# Design review: a minibinder for an ArnR1-like winged helix-turn-helix protein

Target, an ArnR1-like winged helix-turn-helix domain-containing protein from unclassified Theionarchaea: MVTEDDFFQVLGAKDTMKILEYLNQHGGGFYTDLTEVTNTFTVNMRLRELLLFNLIQDHELENGEKWYSLTEKGQQIVELMKDLVKLVGRCSNG

Starting binder, 93 residues: NDESDKKLEAIIKRIRDAFGNNYSFVAFFLFFLVRLLSKALKKKISKDEADRRLRRLRQAVREFAKAPEDSPDREELFQAAISLIEKVLRALS

The site centred on the target's C-terminal helix, where hydrophobic I77, L80, M81, L84, V85, L87 and V88 lay among charged K73, D83 and R90. Target F8, L11 and G12 formed an adjoining patch. The binder covered this surface mainly with helices 1 and 2.

All structures and binding effects were computed, not measured. Each step was made on the baseline, the best design up to that point.

## 1. I11A + I15W + A18L + F25M

Binder I11 lay against target D83, L84 and L87, I15 against L80, and F25 against L55, K73 and I77; A18 grazed Q76. For the binder carrying these replacements, predicted association was disfavored relative to the baseline.

Binder W15 and L18 reached target I77, but A11 and M25 kept only glancing contacts. The added bulk probably could not make up for the hydrophobic packing lost.

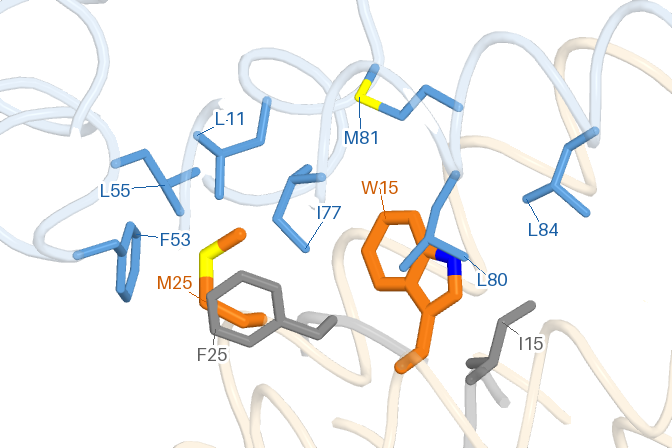
F25M and I15W near target F53, I77 and L80, with old side chains gray, new ones orange and target residues blue. Here and below, any dashes link polar atoms that lie close in one sampled model; the text counts only contacts that most of the models share.

## 2. R14E + F19Y + F25Y + L89D

Binder R14 formed a salt bridge with target D83, F19 and F25 both met K73 and I77, and L89 touched C91. Predicted binding was far worse than the baseline's.

Both tyrosines gained hydrogen bonds to the target backbone, but binder E14 now faced the like charge of target D83, and D89 hardly reached C91. Repulsion plausibly contributed.

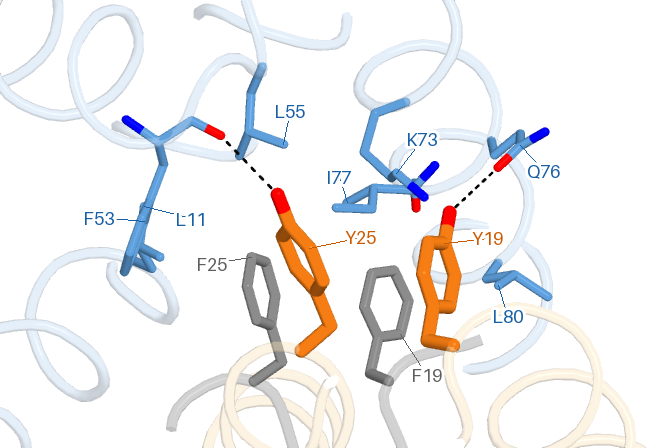
F25Y and F19Y with target F53, K73 and I77.

## 3. L36Q + L92F

Binder L36 rested on target L84, V85 and V88, and L92 on C91. The pair appeared inconsequential for predicted binding and was not kept.

Binder Q36 retained target V85 and V88, while F92 added S92. Glutamine's methylene groups may have stood in for some of leucine's surface.

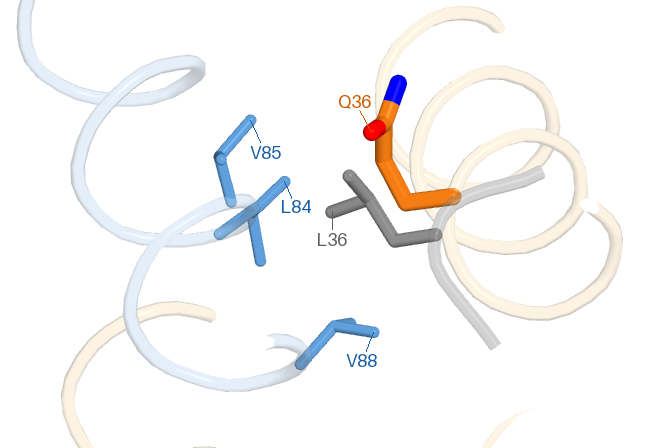
L36Q beside target L84, V85 and V88.

## 4. Y23P + L36F

Binder Y23 skimmed target E4, and L36 covered L84, V85 and V88. Calculations indicated that the pair disfavored complex formation.

Binder F36 lost target L84, but so had glutamine, without apparent cost. The rigid ring may have fitted poorly, or proline may have disturbed helix 2.

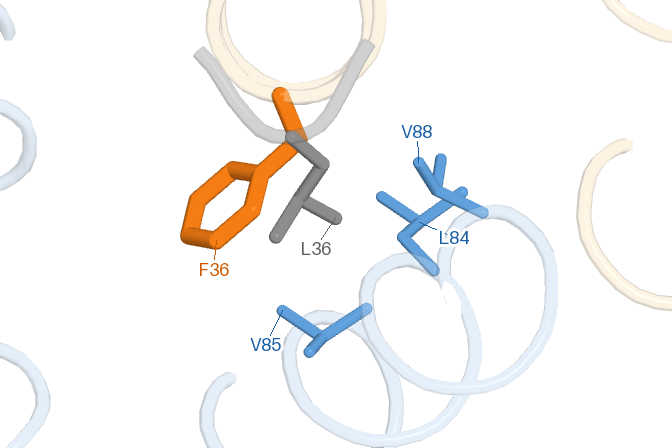
L36F against target L84, V85 and V88.

## 5. L8M + R14M + S24H + A27F

Binder L8 touched target L87, R14 paired with D83, and S24 brushed F7 and F8; A27 had no lasting contact. Predicted association was strongly disfavored relative to the baseline.

The variant could not be placed reliably on the target. Removing the charge opposite target D83 and crowding helix 2 were both possible causes.

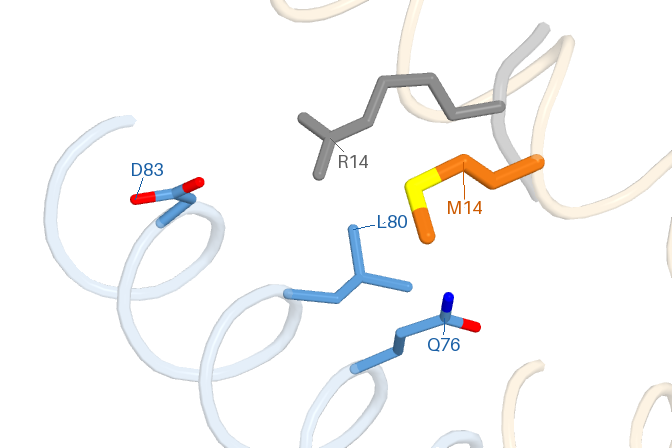
R14M with target Q76, L80 and D83.

## 6. F25D + F64W

Binder F25 lay against target L55, K73 and I77, while F64 had no regular target contact. Predicted binding was on par with the baseline, which stayed unchanged.

Binder D25 exchanged that packing for a salt bridge to target K73, and W64 remained uninvolved. Position 25 apparently did not require a ring.

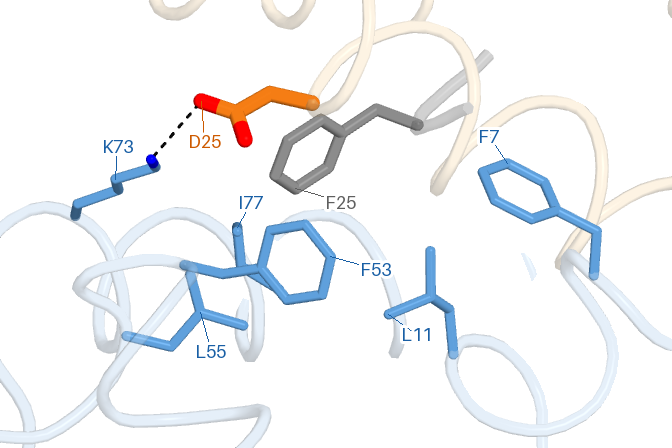
F25D near target L55, K73 and I77.

## 7. F25M + K44I

Besides replacing binder F25, this step changed K44, which hydrogen-bonded to the backbone of target S92. The pair appeared neutral for predicted binding and was set aside.

Binder M25 met target F7 and I77, while I44 lost contact. The peripheral hydrogen bond therefore seemed dispensable here.

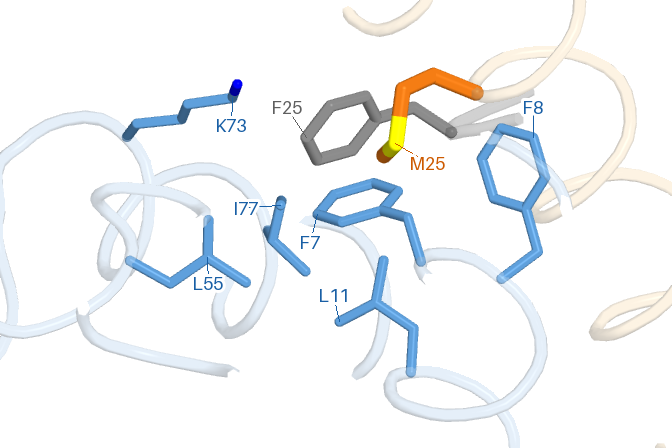
F25M with target F7, K73 and I77.

## 8. Y23R + A27S + F28Y + L36S

Binder F28 sat against target L11, G12 and M81, and L36 against L84, V85 and V88; Y23 and A27 made little or no contact. Calculations indicated that these replacements strongly disfavored complex formation.

Binder Y28 kept target L11 but traded G12 and M81 for F53, and S36 touched only V88. Hydroxyl groups probably suited these nonpolar patches poorly.

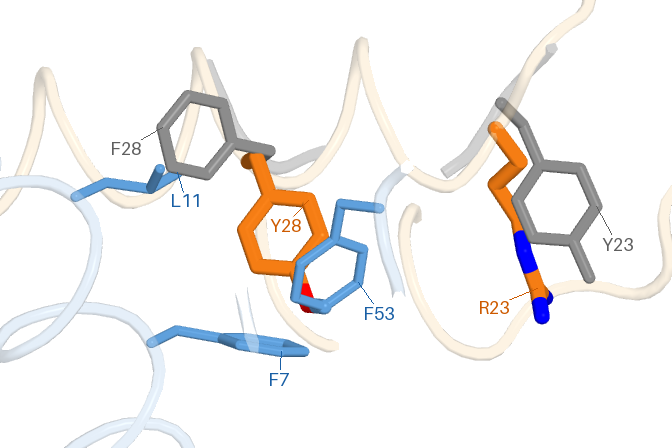
F28Y and Y23R near target F7, L11 and F53, with the old binder laid onto the new pose.

## 9. K7E + R14K + F29L + F31N

Binder K7 sat near the like charge of target R90, and R14 paired with D83. Binder F29 touched target I77, L80 and M81, and F31 touched F8. Predicted association was favored over the baseline, and all four replacements were carried forward.

Binder E7 formed a salt bridge with target R90 and also met L87, while K14 preserved the D83 bridge. The smaller L29 and N31 kept most of their predecessors' contacts. Turning repulsion into attraction was the likeliest explanation, although K7E was not tested alone.

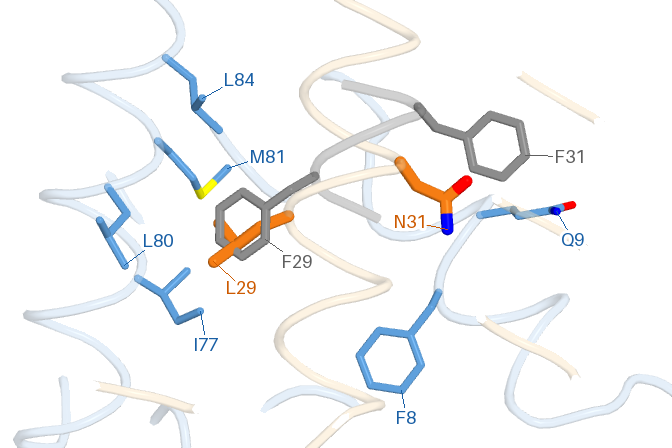
F29L and F31N with target F8, I77, L80 and M81.

## 10. N31Y + F32V

Binder N31 touched target F8, and F32 spanned M81, L84 and V85. Predicted binding matched the baseline's, so neither replacement was adopted.

Binder V32 made only faint contacts, but Y31 extended to target Q9, and R35 shifted from target G12 to K14. Gains and losses may have cancelled.

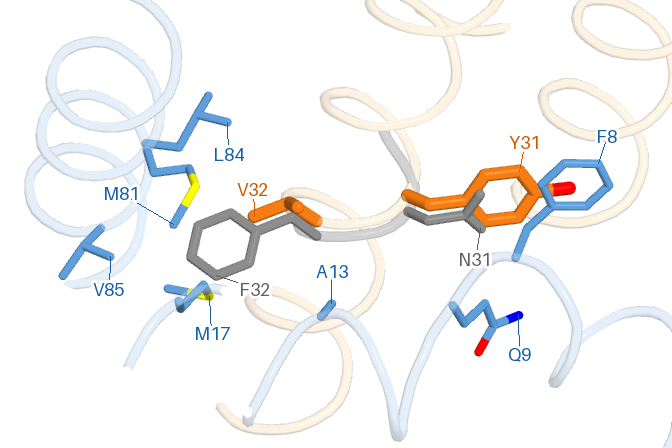
F32V and N31Y near target F8, Q9, M81 and L84.

## 11. S24A + R35G

Binder S24 touched target F8, and R35 lay over G12. The pair appeared to make no difference to predicted binding, and the baseline stood.

Binder A24 met target F7, G35 lost contact, and binder R62 gained a salt bridge with target D5, which perhaps compensated.

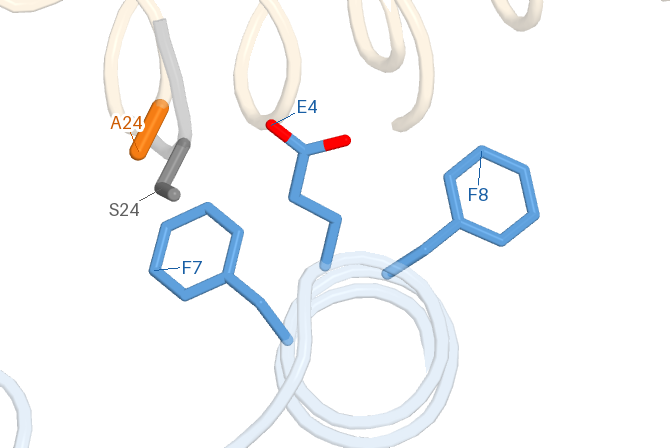
S24A beside target E4, F7 and F8.

## 12. F28L + L36M

Binder F28 touched target F8, L11, I77 and M81, and L36 touched L84, V85 and V88. Calculations indicated that the pair favored complex formation, and it entered the baseline.

Binder L28 settled against target F7, F8 and L11, while M36 kept V85 and V88. Binder N31 gained a hydrogen bond to the target F8 backbone, and F32 reached L11. The smaller leucine may have let helix 2 seat better, though methionine's share could not be separated.

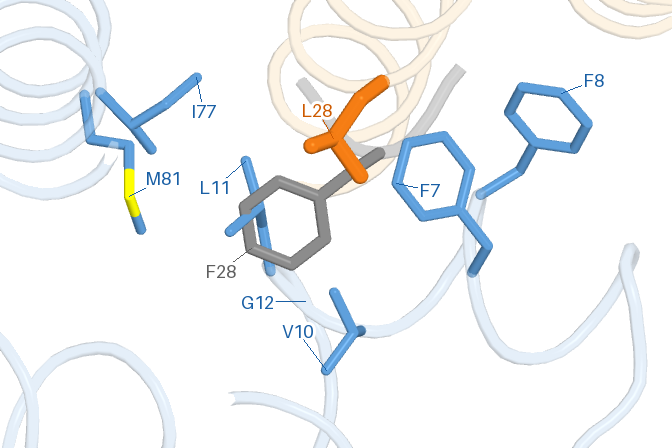
F28L among target F7, F8, L11 and M81.

## 13. I15Y + L28W + L29E + K44E

Binder I15 touched target L80, L28 met F7, F8 and L11, L29 met I77 and L80, and K44 bonded to S92. Predicted association was heavily disfavored relative to the baseline.

No dependable arrangement of the complex emerged. Larger rings and a carboxylate facing hydrophobic residues could each have disrupted the central packing.

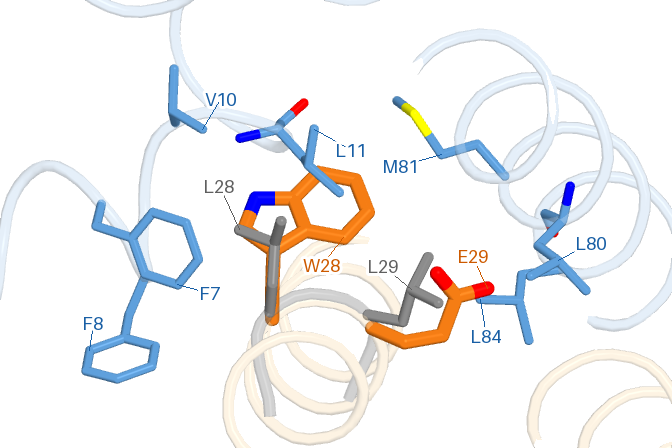
L28W and L29E near target F8, L11 and L80, with the variant laid onto the earlier design's pose.

## 14. E3K + F19Y + S24N + L37I

Binder F19 lay on target Q76, I77 and L80, S24 on F7, and L37 on V88; E3 had no persistent contact. Predicted binding was worse than the baseline's.

Binder Y19 added hydrogen bonds to target K73 and Q76, and N24 kept F7, but I37 only grazed V88. Looser packing there, or the cost of desolvating polar groups, may have outweighed the new bonds.

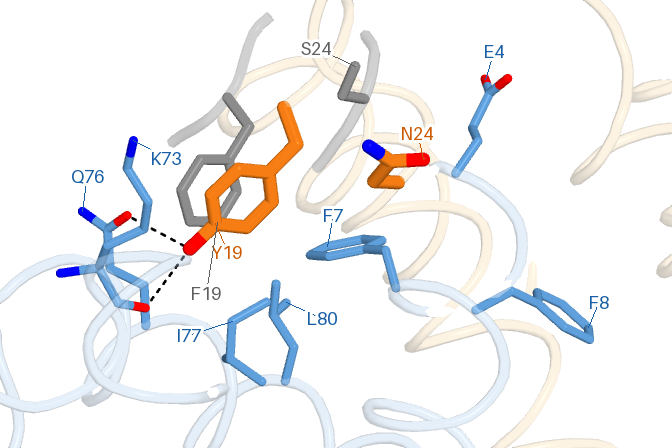
F19Y and S24N with target F7, K73, Q76 and I77.

## 15. S24A + F25L + M36L + L89M

Binder S24 and F25 touched target F7, with F25 also meeting K73. Binder M36 covered target V85 and V88, and L89 met L87 and C91. The set appeared detrimental to predicted binding.

Binder A24 and L25 moved toward target F53, L36 regained L84, and M89 kept its partners. Binder A27, L28 and N31 lost contacts with target F7 or F8, suggesting that helix 2 sat less well.

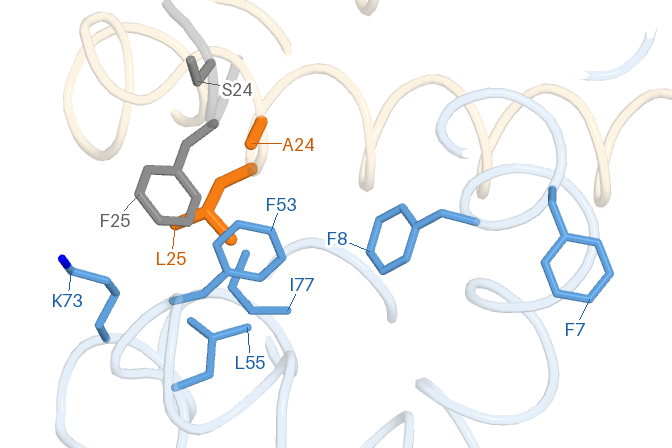
F25L and S24A near target F7, F53, L55 and K73.

## 16. S4F + L28I + N31W + L89Y

Binder S4 grazed target L87 and C91, which L89 contacted more fully. Binder L28 met target F7, F8 and L11, and N31 bonded to the F8 backbone. Calculations indicated that these replacements greatly disfavored complex formation.

Binder I28 kept its partners and F4 met target L87, but Y89 lost L87, and W31 exchanged the hydrogen bond for packing against F8 and Q9. Together, the large rings may have unsettled the fit.

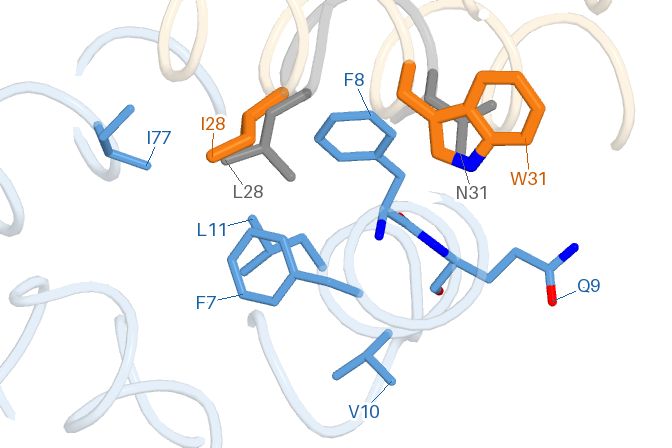
L28I and N31W with target F7, F8, Q9 and L11.

## 17. S4A + L37F

Binder S4 lightly touched target L87 and C91, and L37 rested on V88. Predicted association was sharply disfavored relative to the baseline.

Both positions kept their partners, although binder L28 lost target F8. Phenylalanine may have been too bulky, but the contacts did not explain so large a drop.

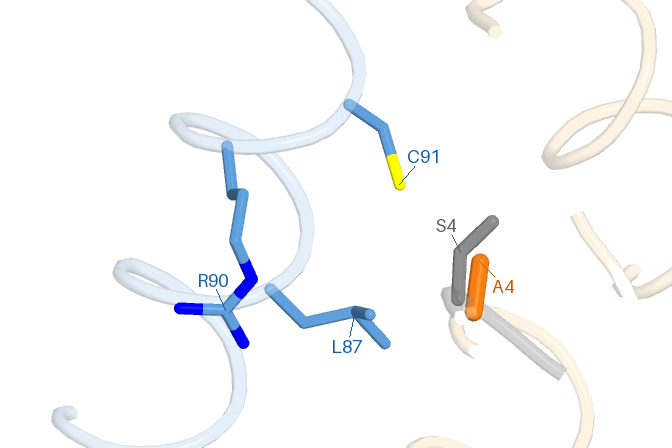
S4A beside target L87, R90 and C91.

## 18. F25Y + L29I

Binder F25 touched target F7 and K73, and L29 touched I77 and L80. Predicted binding was level with the baseline, which was retained.

Binder Y25 hydrogen-bonded to the target F53 backbone and met L55 and K73, while I29 lost L80. The changes may have offset each other.

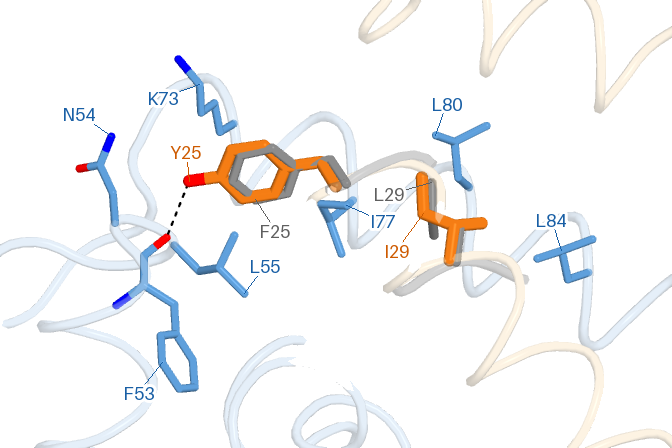
F25Y and L29I near target F53, K73, I77 and L80.

## 19. R35G + S93A

Binder R35 lay over target G12 and hydrogen-bonded to its backbone, while S93 skimmed C91. The pair appeared highly detrimental to predicted binding.

Binder G35 lost contact, A93 changed little, and K44 lost its bond to target S92. R35G had been tolerated in step 11, but there the arginine had no G12 hydrogen bond to lose and a new salt bridge appeared. Its importance may have depended on the surrounding design.

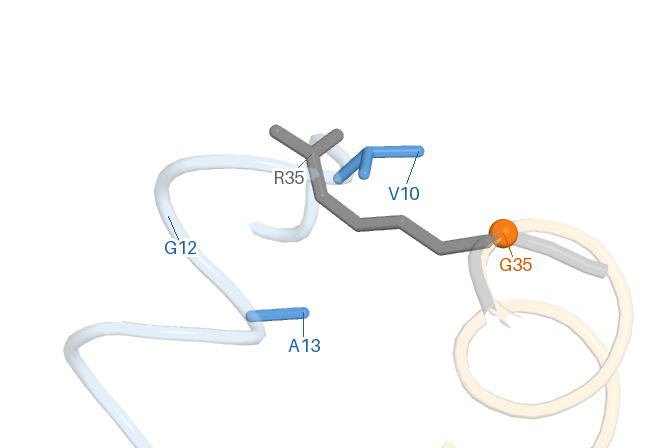
R35G near target V10, G12 and A13.

## The resulting design

The best design came from step 12 and carried K7E + R14K + F28L + F29L + F31N + L36M. It was predicted to bind far better than the starting binder, with a confidently modelled interface.

Final sequence: NDESDKELEAIIKKIRDAFGNNYSFVALLLNFLVRMLSKALKKKISKDEADRRLRRLRQAVREFAKAPEDSPDREELFQAAISLIEKVLRALS

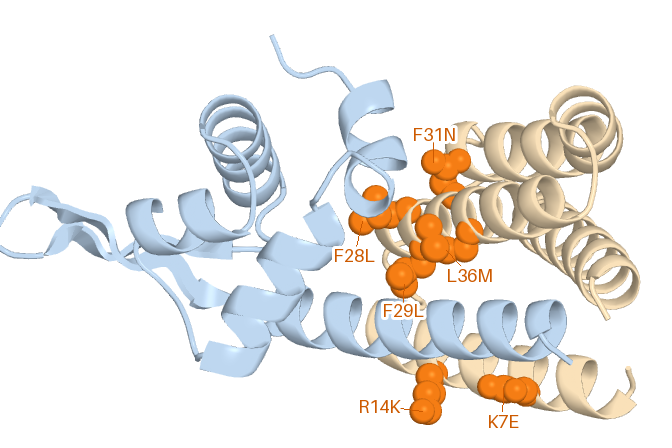
The final complex, with the target pale blue, the binder pale orange and side chains that differ from the start as orange spheres.

## What the predictions favored

Because replacements always came in groups, these preferences remain inferences.

Along the target's C-terminal helix, the predictions favored hydrophobic cover from binder I11, I15, F19, L29, F32, L33, M36, L37 and L89. Complementary charges flanked it: an acid at binder position 7 for target R90, and a base at 14 for D83.

At the target's N-terminal patch, they favored leucine at binder position 28 against F7, F8 and L11, with N31 and R35 hydrogen-bonding to the backbone of target F8 and G12. Binder position 25 accepted varied chemistry, and the K44 hydrogen bond could be lost without evident cost.

The predictions argued against like charges opposite target D83 or R90, very small side chains at binder positions 11 and 36, a charge at 29, and large rings at 15, 28, 36, 37 or 89. Extra hydrogen bonds from tyrosine at 19 or 25 never accompanied a predicted gain.